Q: A phenylalanine sits on a strand of this target, an RNA-binding protein from Methanogenium, with a glutamate close by. How does a nanobody meet that surface?

Target sequence: MKIVGQVHTICSKNSAVITIDGGQLPRLHSEVVDQRKKPVGKLVEVFGNIKTPYALVVCKGPCECNVGDQLFTE

Starting nanobody: QVQLQESGGGLVQAGGSLRLSCATSTHLSSISVMAWFRQAPGKEREFVAVLYLLSGYTDYANSVKNRFTISRDNAKNTVYLQMNSLKPEDTAVYYCAAHTESYSGAYSLGDANWGQGTQVTVSS

Modelled complex:
Amino acid sequence: MKIVGQVHTICSKNSAVITIDGGQLPRLHSEVVDQRKKPVGKLVEVFGNIKTPYALVVCKGPCECNVGDQLFTE
Amino acid sequence: QVQLQESGGGLVQAGGSLRLSCATSTHLSSISVMAWFRQAPGKEREFVAVLYLLSGYTDYANSVKNRFTISRDNAKNTVYLQMNSLKPEDTAVYYCAAHTESYSGAYSLGDANWGQGTQVTVSS
Repeated sequence: MKIVGQVHTICSKNSAVITIDGGQLPRLHSEVVDQRKKPVGKLVEVFGNIKTPYALVVCKGPCECNVGDQLFTE
Repeated sequence: QVQLQESGGGLVQAGGSLRLSCATSTHLSSISVMAWFRQAPGKEREFVAVLYLLSGYTDYANSVKNRFTISRDNAKNTVYLQMNSLKPEDTAVYYCAAHTESYSGAYSLGDANWGQGTQVTVSS
């Protein structure tokens, strides 16, 4: 598993905003999992600037994660 | 590279309303996502709202859900944040942010994807 970043905000619907390491941007549409390889969602957008990038993860239902959780891609 | 300019901040009493604007240097159809963040003194920048410009999908932080609305006016290349039922806890500098387009070494690396921010102060 490769580190993507940490959950920054769990949104009111089925989105989560994560912080990303500026040197390693994930591929759009990557499957995102937690530390136990449980699926969380798909990475659908990267926004902000390269030094402070944020990404949007969309989940099938409410996102099953907590603020501060480390997330990964396979 | 998209340039962003926030406006519409000010001083407002608790319970009041304010509308922020984020003007873009390009047509909104060329931007996939616009978001609002805010930063209060001594705190980390926090997410407020996101708008997918093509689909119209929106989402919000729970702290502002049902009080804030993100919207757009394509003719003016502007995204808005309508803030109702304001609380002192909403006091912050508000920033808009745009999609980072490239991921294969062609990134626009400037800080231009954040605006300068606009101050909102909510008095009790």

A: Its CDR loops and framework both touch the strands, and it also reaches the neighbouring target loops. Residues are numbered sequentially along each chain, not by an antibody scheme. All structures and binding effects here are computed, not measured, and may be mistaken.

Q: The nanobody's Ala35, in CDR1, rests against the target's Phe47. What does A35V do?

A: The design ranks worse, with no dependable binding pose. Valine branches right beside the backbone and may need more room than the aromatic ring leaves.

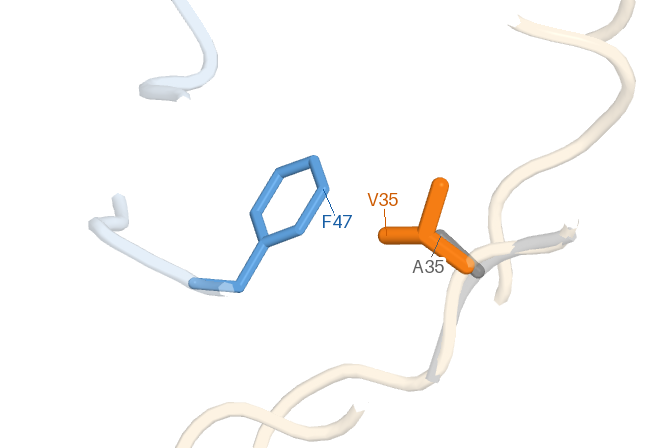
A35V overlaid on the earlier pose near Phe47, with the old side chain gray, the new one orange and target residues blue. These views use one predicted model apiece and draw its polar contacts as dashes; some don't hold up in repeat predictions, and the text doesn't count them.

Q: Asp59, in CDR2, hydrogen-bonds to the target's backbone at Ser12, Lys13 and Ser15, and to both serine side chains. Thr100, in CDR3, pairs backbones with the target's Val46. What about D59Y with T100S?

A: The pair is predicted to be damaging, and its placement is uncertain. A tyrosine ring is unlikely to reproduce the bonds of a compact carboxylate, though either change could be responsible.

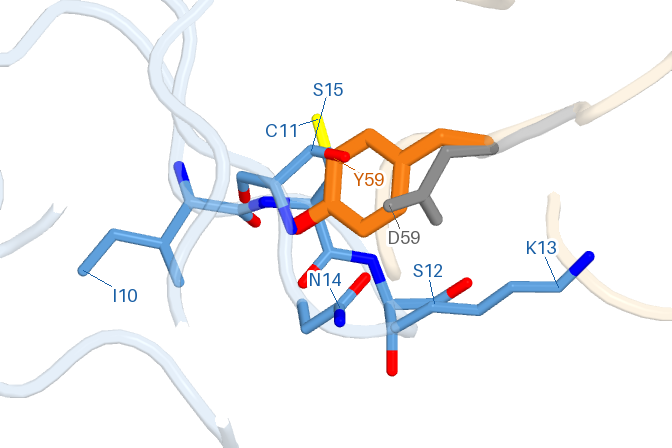
D59Y overlaid on the earlier pose, beside target residues Ile10 to Ser15.

Q: Ser32 in CDR1 and His99 in CDR3 both hydrogen-bond to the target's Glu45. How do S32N and H99I fare together?

A: They rank worse. No reliable complex emerges, and the effects cannot be separated. Isoleucine may be a poor neighbour for the charged glutamate, since it offers no polar group.

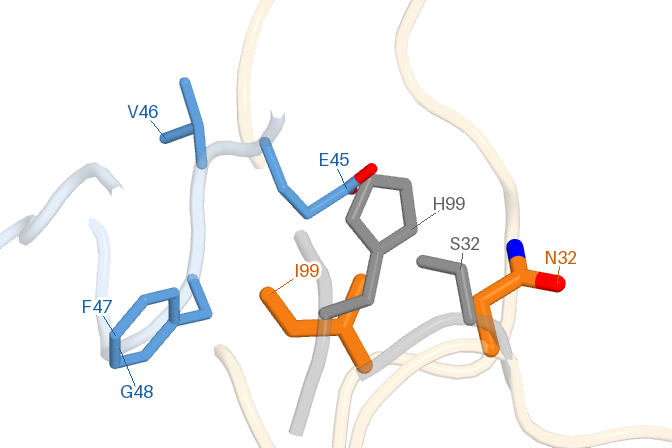
H99I and S32N near target residues Glu45 to Gly48.

Q: D59E keeps the charge that faces the target's Ser12 to Ser15 loop. What happens?

A: Even this is predicted to be damaging, leaving the pose unresolved. The extra methylene probably carries the carboxylate past its hydrogen-bond partners, so reach seems to matter as well as charge.

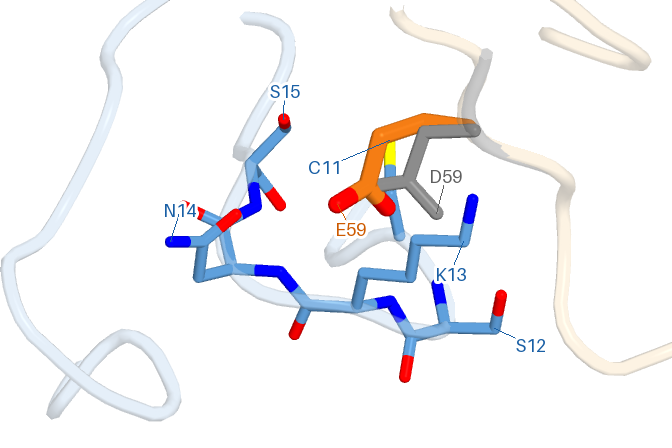
D59E overlaid on the earlier pose, beside target residues Cys11 to Ser15.

Q: Leu109, in CDR3, lies against the target's Ile50. What comes of L109F?

A: It ranks worse, and the nanobody cannot be placed with confidence. Both side chains are hydrophobic, so the likelier trouble is fitting a broad, rigid ring.

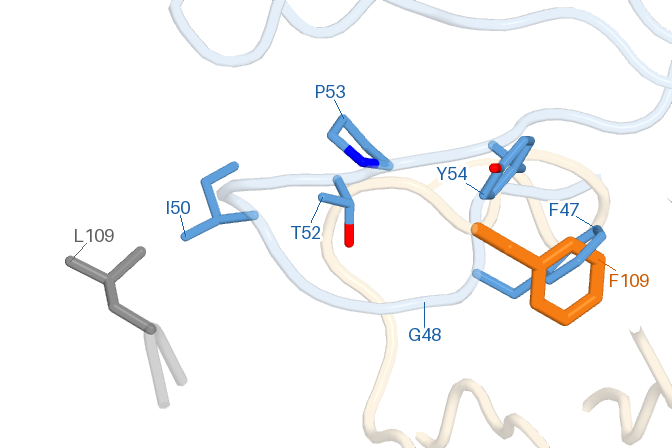
L109F overlaid on the earlier pose, near the target's Phe47, Ile50 and Tyr54.

Q: What if S32G, at the serine bonded to the target's Glu45, accompanies D59E at the Ser12 loop?

A: The combination ranks worse, without a trustworthy pose. Glycine removes the hydroxyl, but D59E is unfavorable alone, so this says little about position 32.

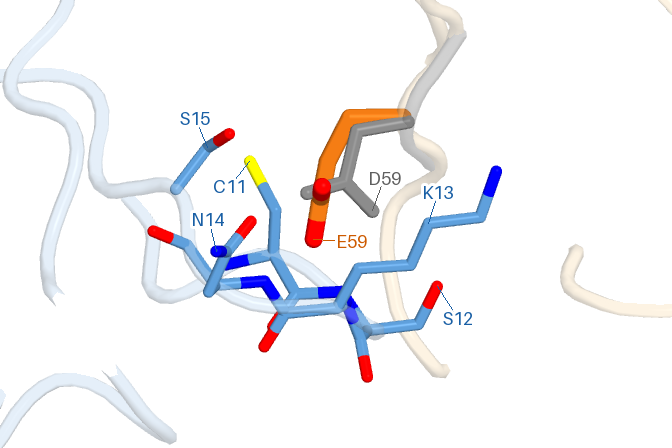
D59E overlaid on the earlier pose, with target residues Cys11 to Ser15.

Q: His99 touches the target's Glu45 as well as bonding to it. How does H99W compare?

A: Tryptophan is predicted to be damaging, and no convincing arrangement results. It can still donate a hydrogen bond, but its double ring may be too bulky here.

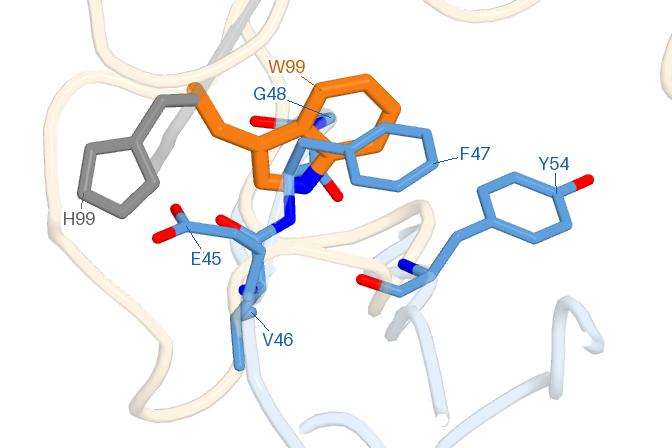
H99W overlaid on the earlier pose, near the target's Glu45 to Gly48 and Tyr54.

Q: Tyr57, in CDR2, leans on the target's Lys13 and hydrogen-bonds to Asn14 and Ser15, while Leu109 meets the target's Ile50. What do Y57E and L109I bring?

A: Together they are predicted to be advantageous, and both carry forward in the best design so far. Ile109 reaches the target's Leu25 as well as Ile50, whereas Glu57 only grazes Lys13. The nanobody's Val33 gains the target's Leu56, and its Tyr52 bonds to Ser15 while leaving Val44. Ala35 loses touch with the target's Phe47. Better hydrophobic fit or an acid near the lysine could explain the gain, but neither change is isolated.

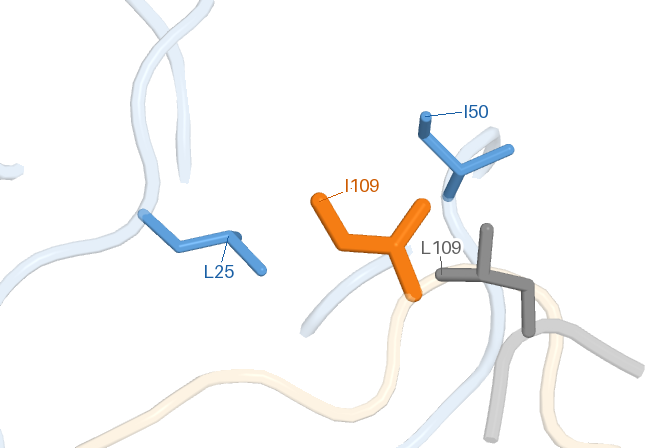
L109I with the target's Leu25 and Ile50, the old binder overlaid on the new pose.

Q: Val33, in CDR1, now contacts the target's Glu45 and Leu56, and Asn113, in CDR3, brushes its Gly48. What about V33Y with N113S?

A: That design ranks far worse than the best design so far, with no secure pose. Tyrosine may crowd the space valine fills, although the serine could contribute.

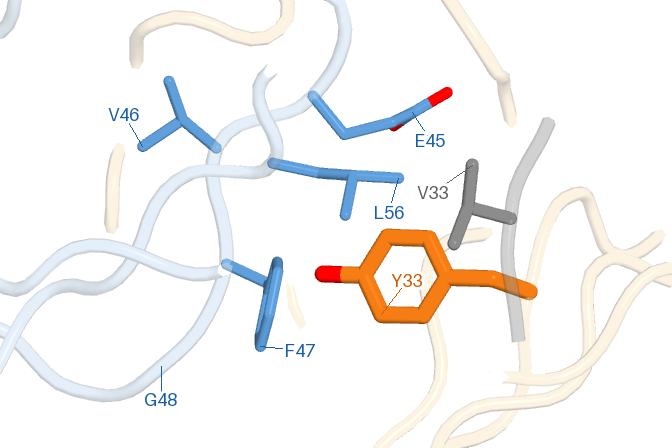
V33Y near the target's Glu45, Phe47 and Leu56.

Q: Asp59 now also bonds to the backbone of the target's Asn14, and Gly105, in CDR3, skims its Arg27 and Leu28. How do D59Q and G105N do?

A: They are predicted to be highly damaging, and the binding mode is unclear. Glutamine adds length and removes charge, while asparagine may restrict a turn that glycine allows. Either could matter.

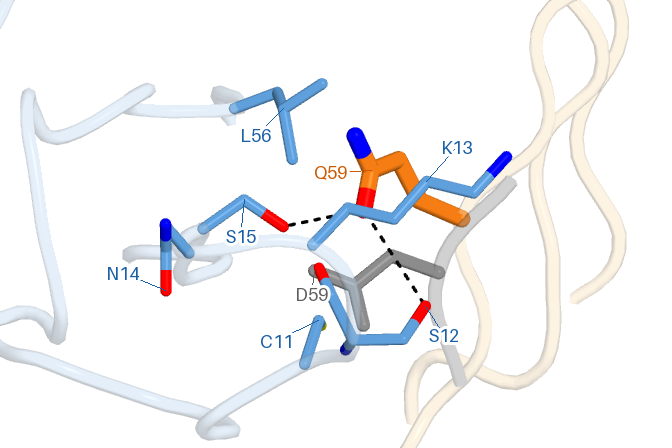
D59Q with the target's Cys11 to Ser15 and Leu56.

Q: Ile109 sits against the target's Leu25 and Ile50. What is the effect of I109M?

A: The design ranks far worse and lacks a credible pose. Methionine is hydrophobic but long and flexible. Taken with phenylalanine, this suggests the patch prefers a compact, branched side chain.

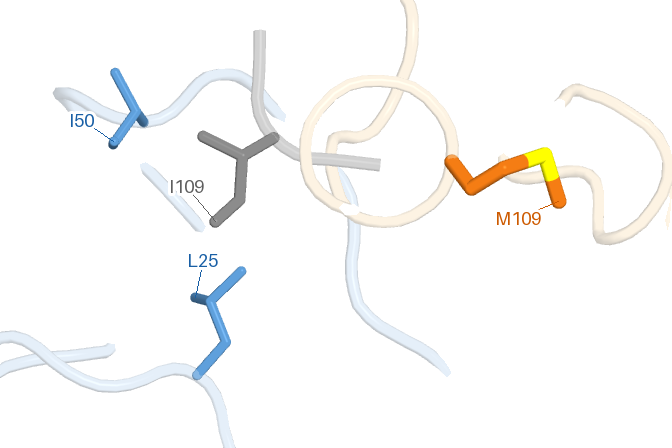
I109M overlaid on the earlier pose, with the target's Leu25 and Ile50.

Q: His99 currently bonds to the target's Glu45 and the backbone of Val46, while Asp111, in CDR3, has only a faint contact with its Gly48. What follows from H99L and D111I?

A: The prediction is strongly damaging, with the placement in doubt. Both changes swap polar groups for hydrocarbon, which may leave nearby target groups without partners, but their shares are unknown.

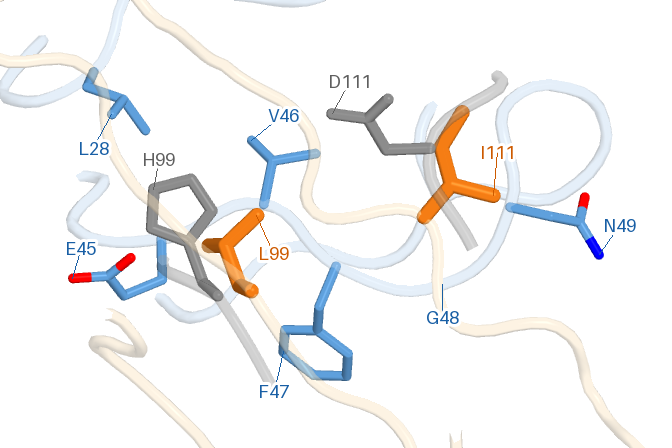
H99L and D111I near the target's Leu28 and Glu45 to Asn49.

Q: Ser32 bonds to the target's Glu45. Tyr52, in CDR2, bonds to its Ser15 and touches Val58. How does S32K with Y52W turn out?

A: It ranks worse, although a pose is still modelled. Lys32 hardly reaches Glu45, despite the opposite charges. Trp52 lies against the target's Val44, Glu45 and Leu56, without the Ser15 bond. The nanobody's Val33 loses Leu56, while Ala35 regains the target's Phe47. The added hydrophobic contact may not repay the lost hydrogen bonds.

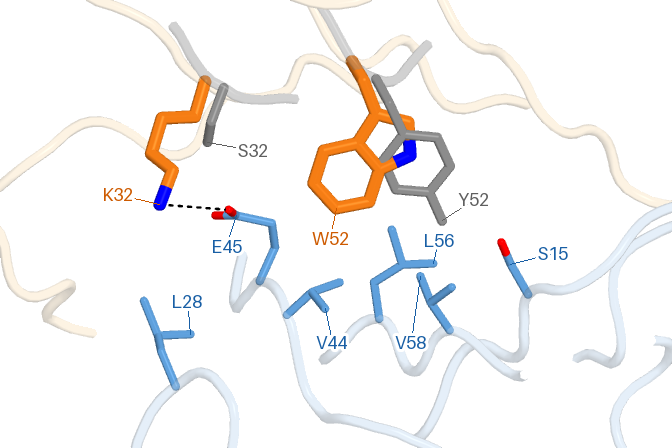
Y52W and S32K with the target's Ser15, Val44, Glu45, Leu56 and Val58.

Q: Consider V33L, beside the target's Glu45 and Leu56, together with D59E at its Ser12 loop.

A: This ranks far worse, and no pose is well supported. D59E is already unfavorable by itself in the starting design, so leucine cannot be judged separately.

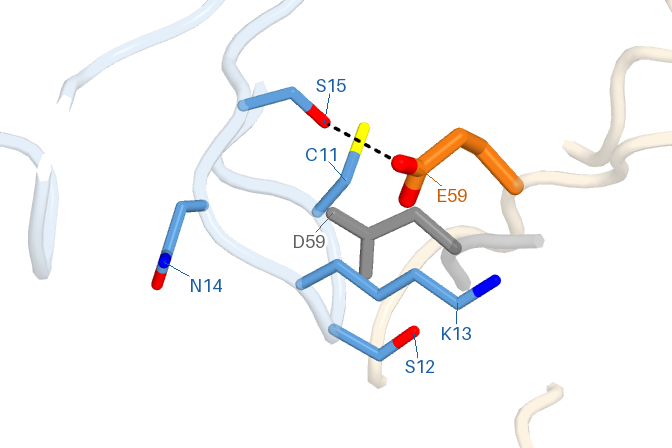
D59E beside target residues Cys11 to Ser15.

Q: Besides its hydrogen bonds, Asp59 nestles against the target's Cys11, Lys13 and Ser15. What does D59L do?

A: Leucine is predicted to be very damaging, with no reliable docking. It roughly shares aspartate's shape but cannot accept hydrogen bonds, so filling the space appears insufficient.

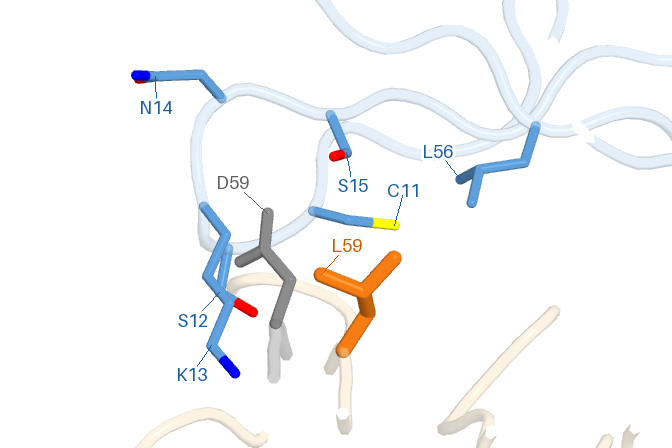
D59L with the target's Cys11 to Ser15 and Leu56.

Q: And H99N, at the histidine bonded to the target's Glu45 and Val46 backbone?

A: It ranks far better and joins Y57E and L109I in the best design so far. Asn99 still touches Glu45 but makes neither hydrogen bond, and Ala35 again meets the target's Phe47. The contacts do not fully explain so large a gain. A smaller polar residue may let the surfaces settle together, which would fit the poorer results with tryptophan and with the designs containing isoleucine or leucine here.

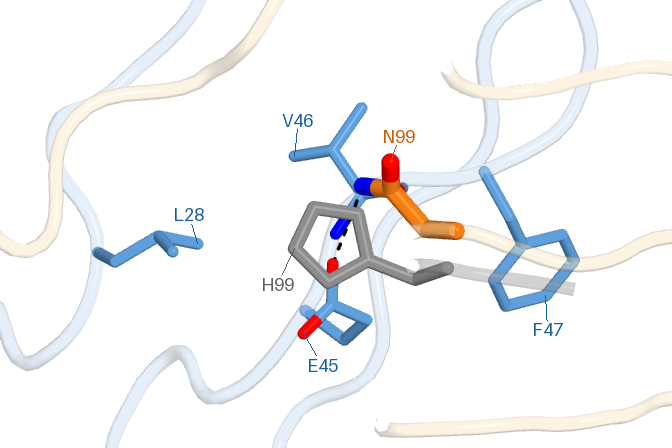
H99N with the target's Leu28, Glu45, Val46 and Phe47.

Q: Tyr107, in CDR3, contacts the target's Leu25, Pro26, Leu28 and Val46, and bonds to the Pro26 backbone. What happens when Y107W accompanies D59W at the Ser12 loop?

A: The design ranks far worse than the best design so far, and its pose is uncertain. Losing the aspartate could be enough to account for that, though Trp107 also lacks tyrosine's hydroxyl.

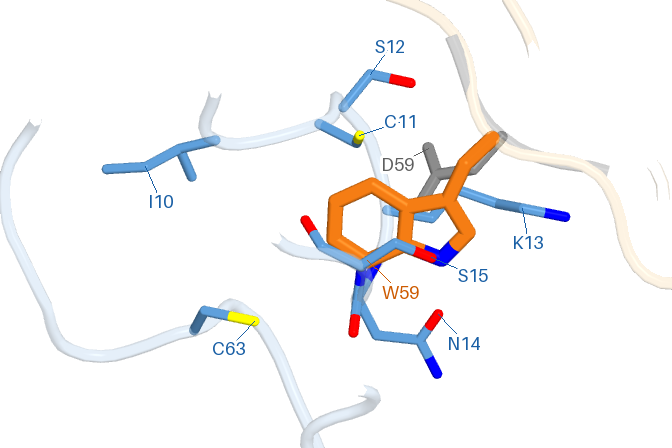
D59W overlaid on the earlier pose, with the target's Ile10 to Ser15 and Cys63.

Q: Thr58, in CDR2, bonds through its backbone to the target's Lys13, next to the Asp59 network. What about T58K with D59S?

A: Together they are predicted to be severely damaging, leaving no dependable complex. Serine is probably too short to replace the carboxylate, and the new lysine may repel Lys13. The two effects are not separated.

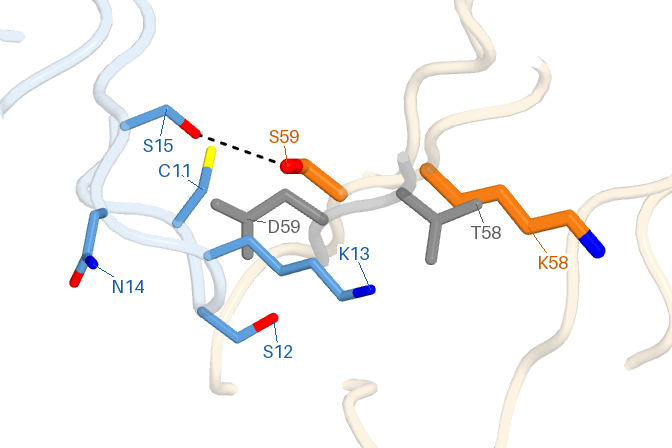
D59S and T58K beside target residues Cys11 to Ser15.

Q: Val33 touches the target's Glu45 and Leu56. How does V33N fare?

A: It ranks far worse, without a convincing pose. Asparagine is similar in size, but its amide probably suits Leu56 poorly. With the tyrosine and leucine designs, this is consistent with a preference for something small and nonpolar.

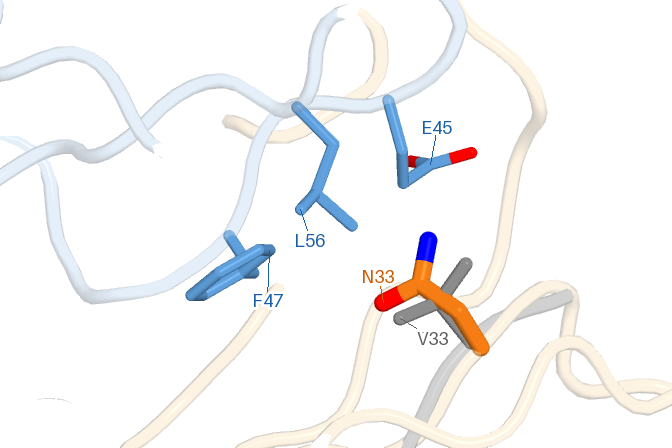
V33N overlaid on the earlier pose, with the target's Glu45, Phe47 and Leu56.

Q: Which design is best overall?

A: The one carrying Y57E, H99N and L109I. It ranks far better than the start, and its interface is predicted with moderate confidence. In that model, Glu57 forms a salt bridge with the target's Lys13, and Ile109 contacts Ile50 but no longer Leu25.

Final nanobody: QVQLQESGGGLVQAGGSLRLSCATSTHLSSISVMAWFRQAPGKEREFVAVLYLLSGETDYANSVKNRFTISRDNAKNTVYLQMNSLKPEDTAVYYCAANTESYSGAYSIGDANWGQGTQVTVSS

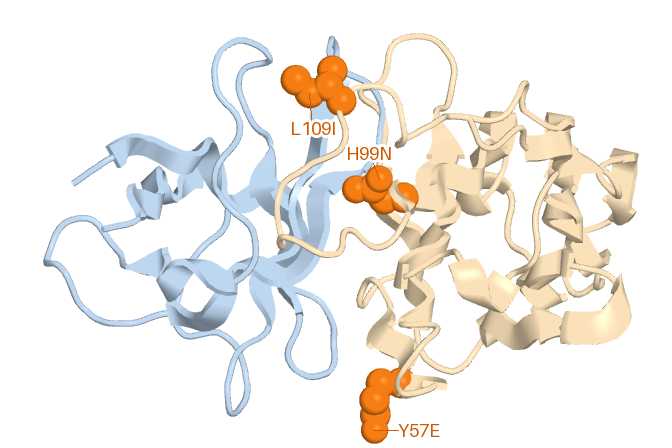
The whole final complex, with the target pale blue, the nanobody pale orange and the changed side chains as orange spheres.

Q: What does this target want from a binder?

A: The predictions favor a short carboxylate, Asp59, against the target's Ser12 to Ser15 loop, supported by backbone bonds from the binder's Thr58 and Tyr60. Along the target's Glu45, Phe47 and Leu56, they favor small side chains: nonpolar Val33 and Ala35, and polar Asn99. Near the target's Ile50, a branched aliphatic residue suits position 109. Isoleucine there and an acid at 57 are favored as a pair.

The modelled interface also relies on the binder's Ser32 bonding to Glu45, Tyr52 bonding to Ser15, and Tyr107 covering the patch around Leu25. The binder's aromatic Phe37, Phe47 and Trp114 cover the target's strands. None of these is changed alone, so their importance is less certain.

The predictions argue against lengthening or neutralizing Asp59, enlarging Ala35, making position 33 polar, placing bulky or greasy residues at 99, and putting phenylalanine or methionine at 109.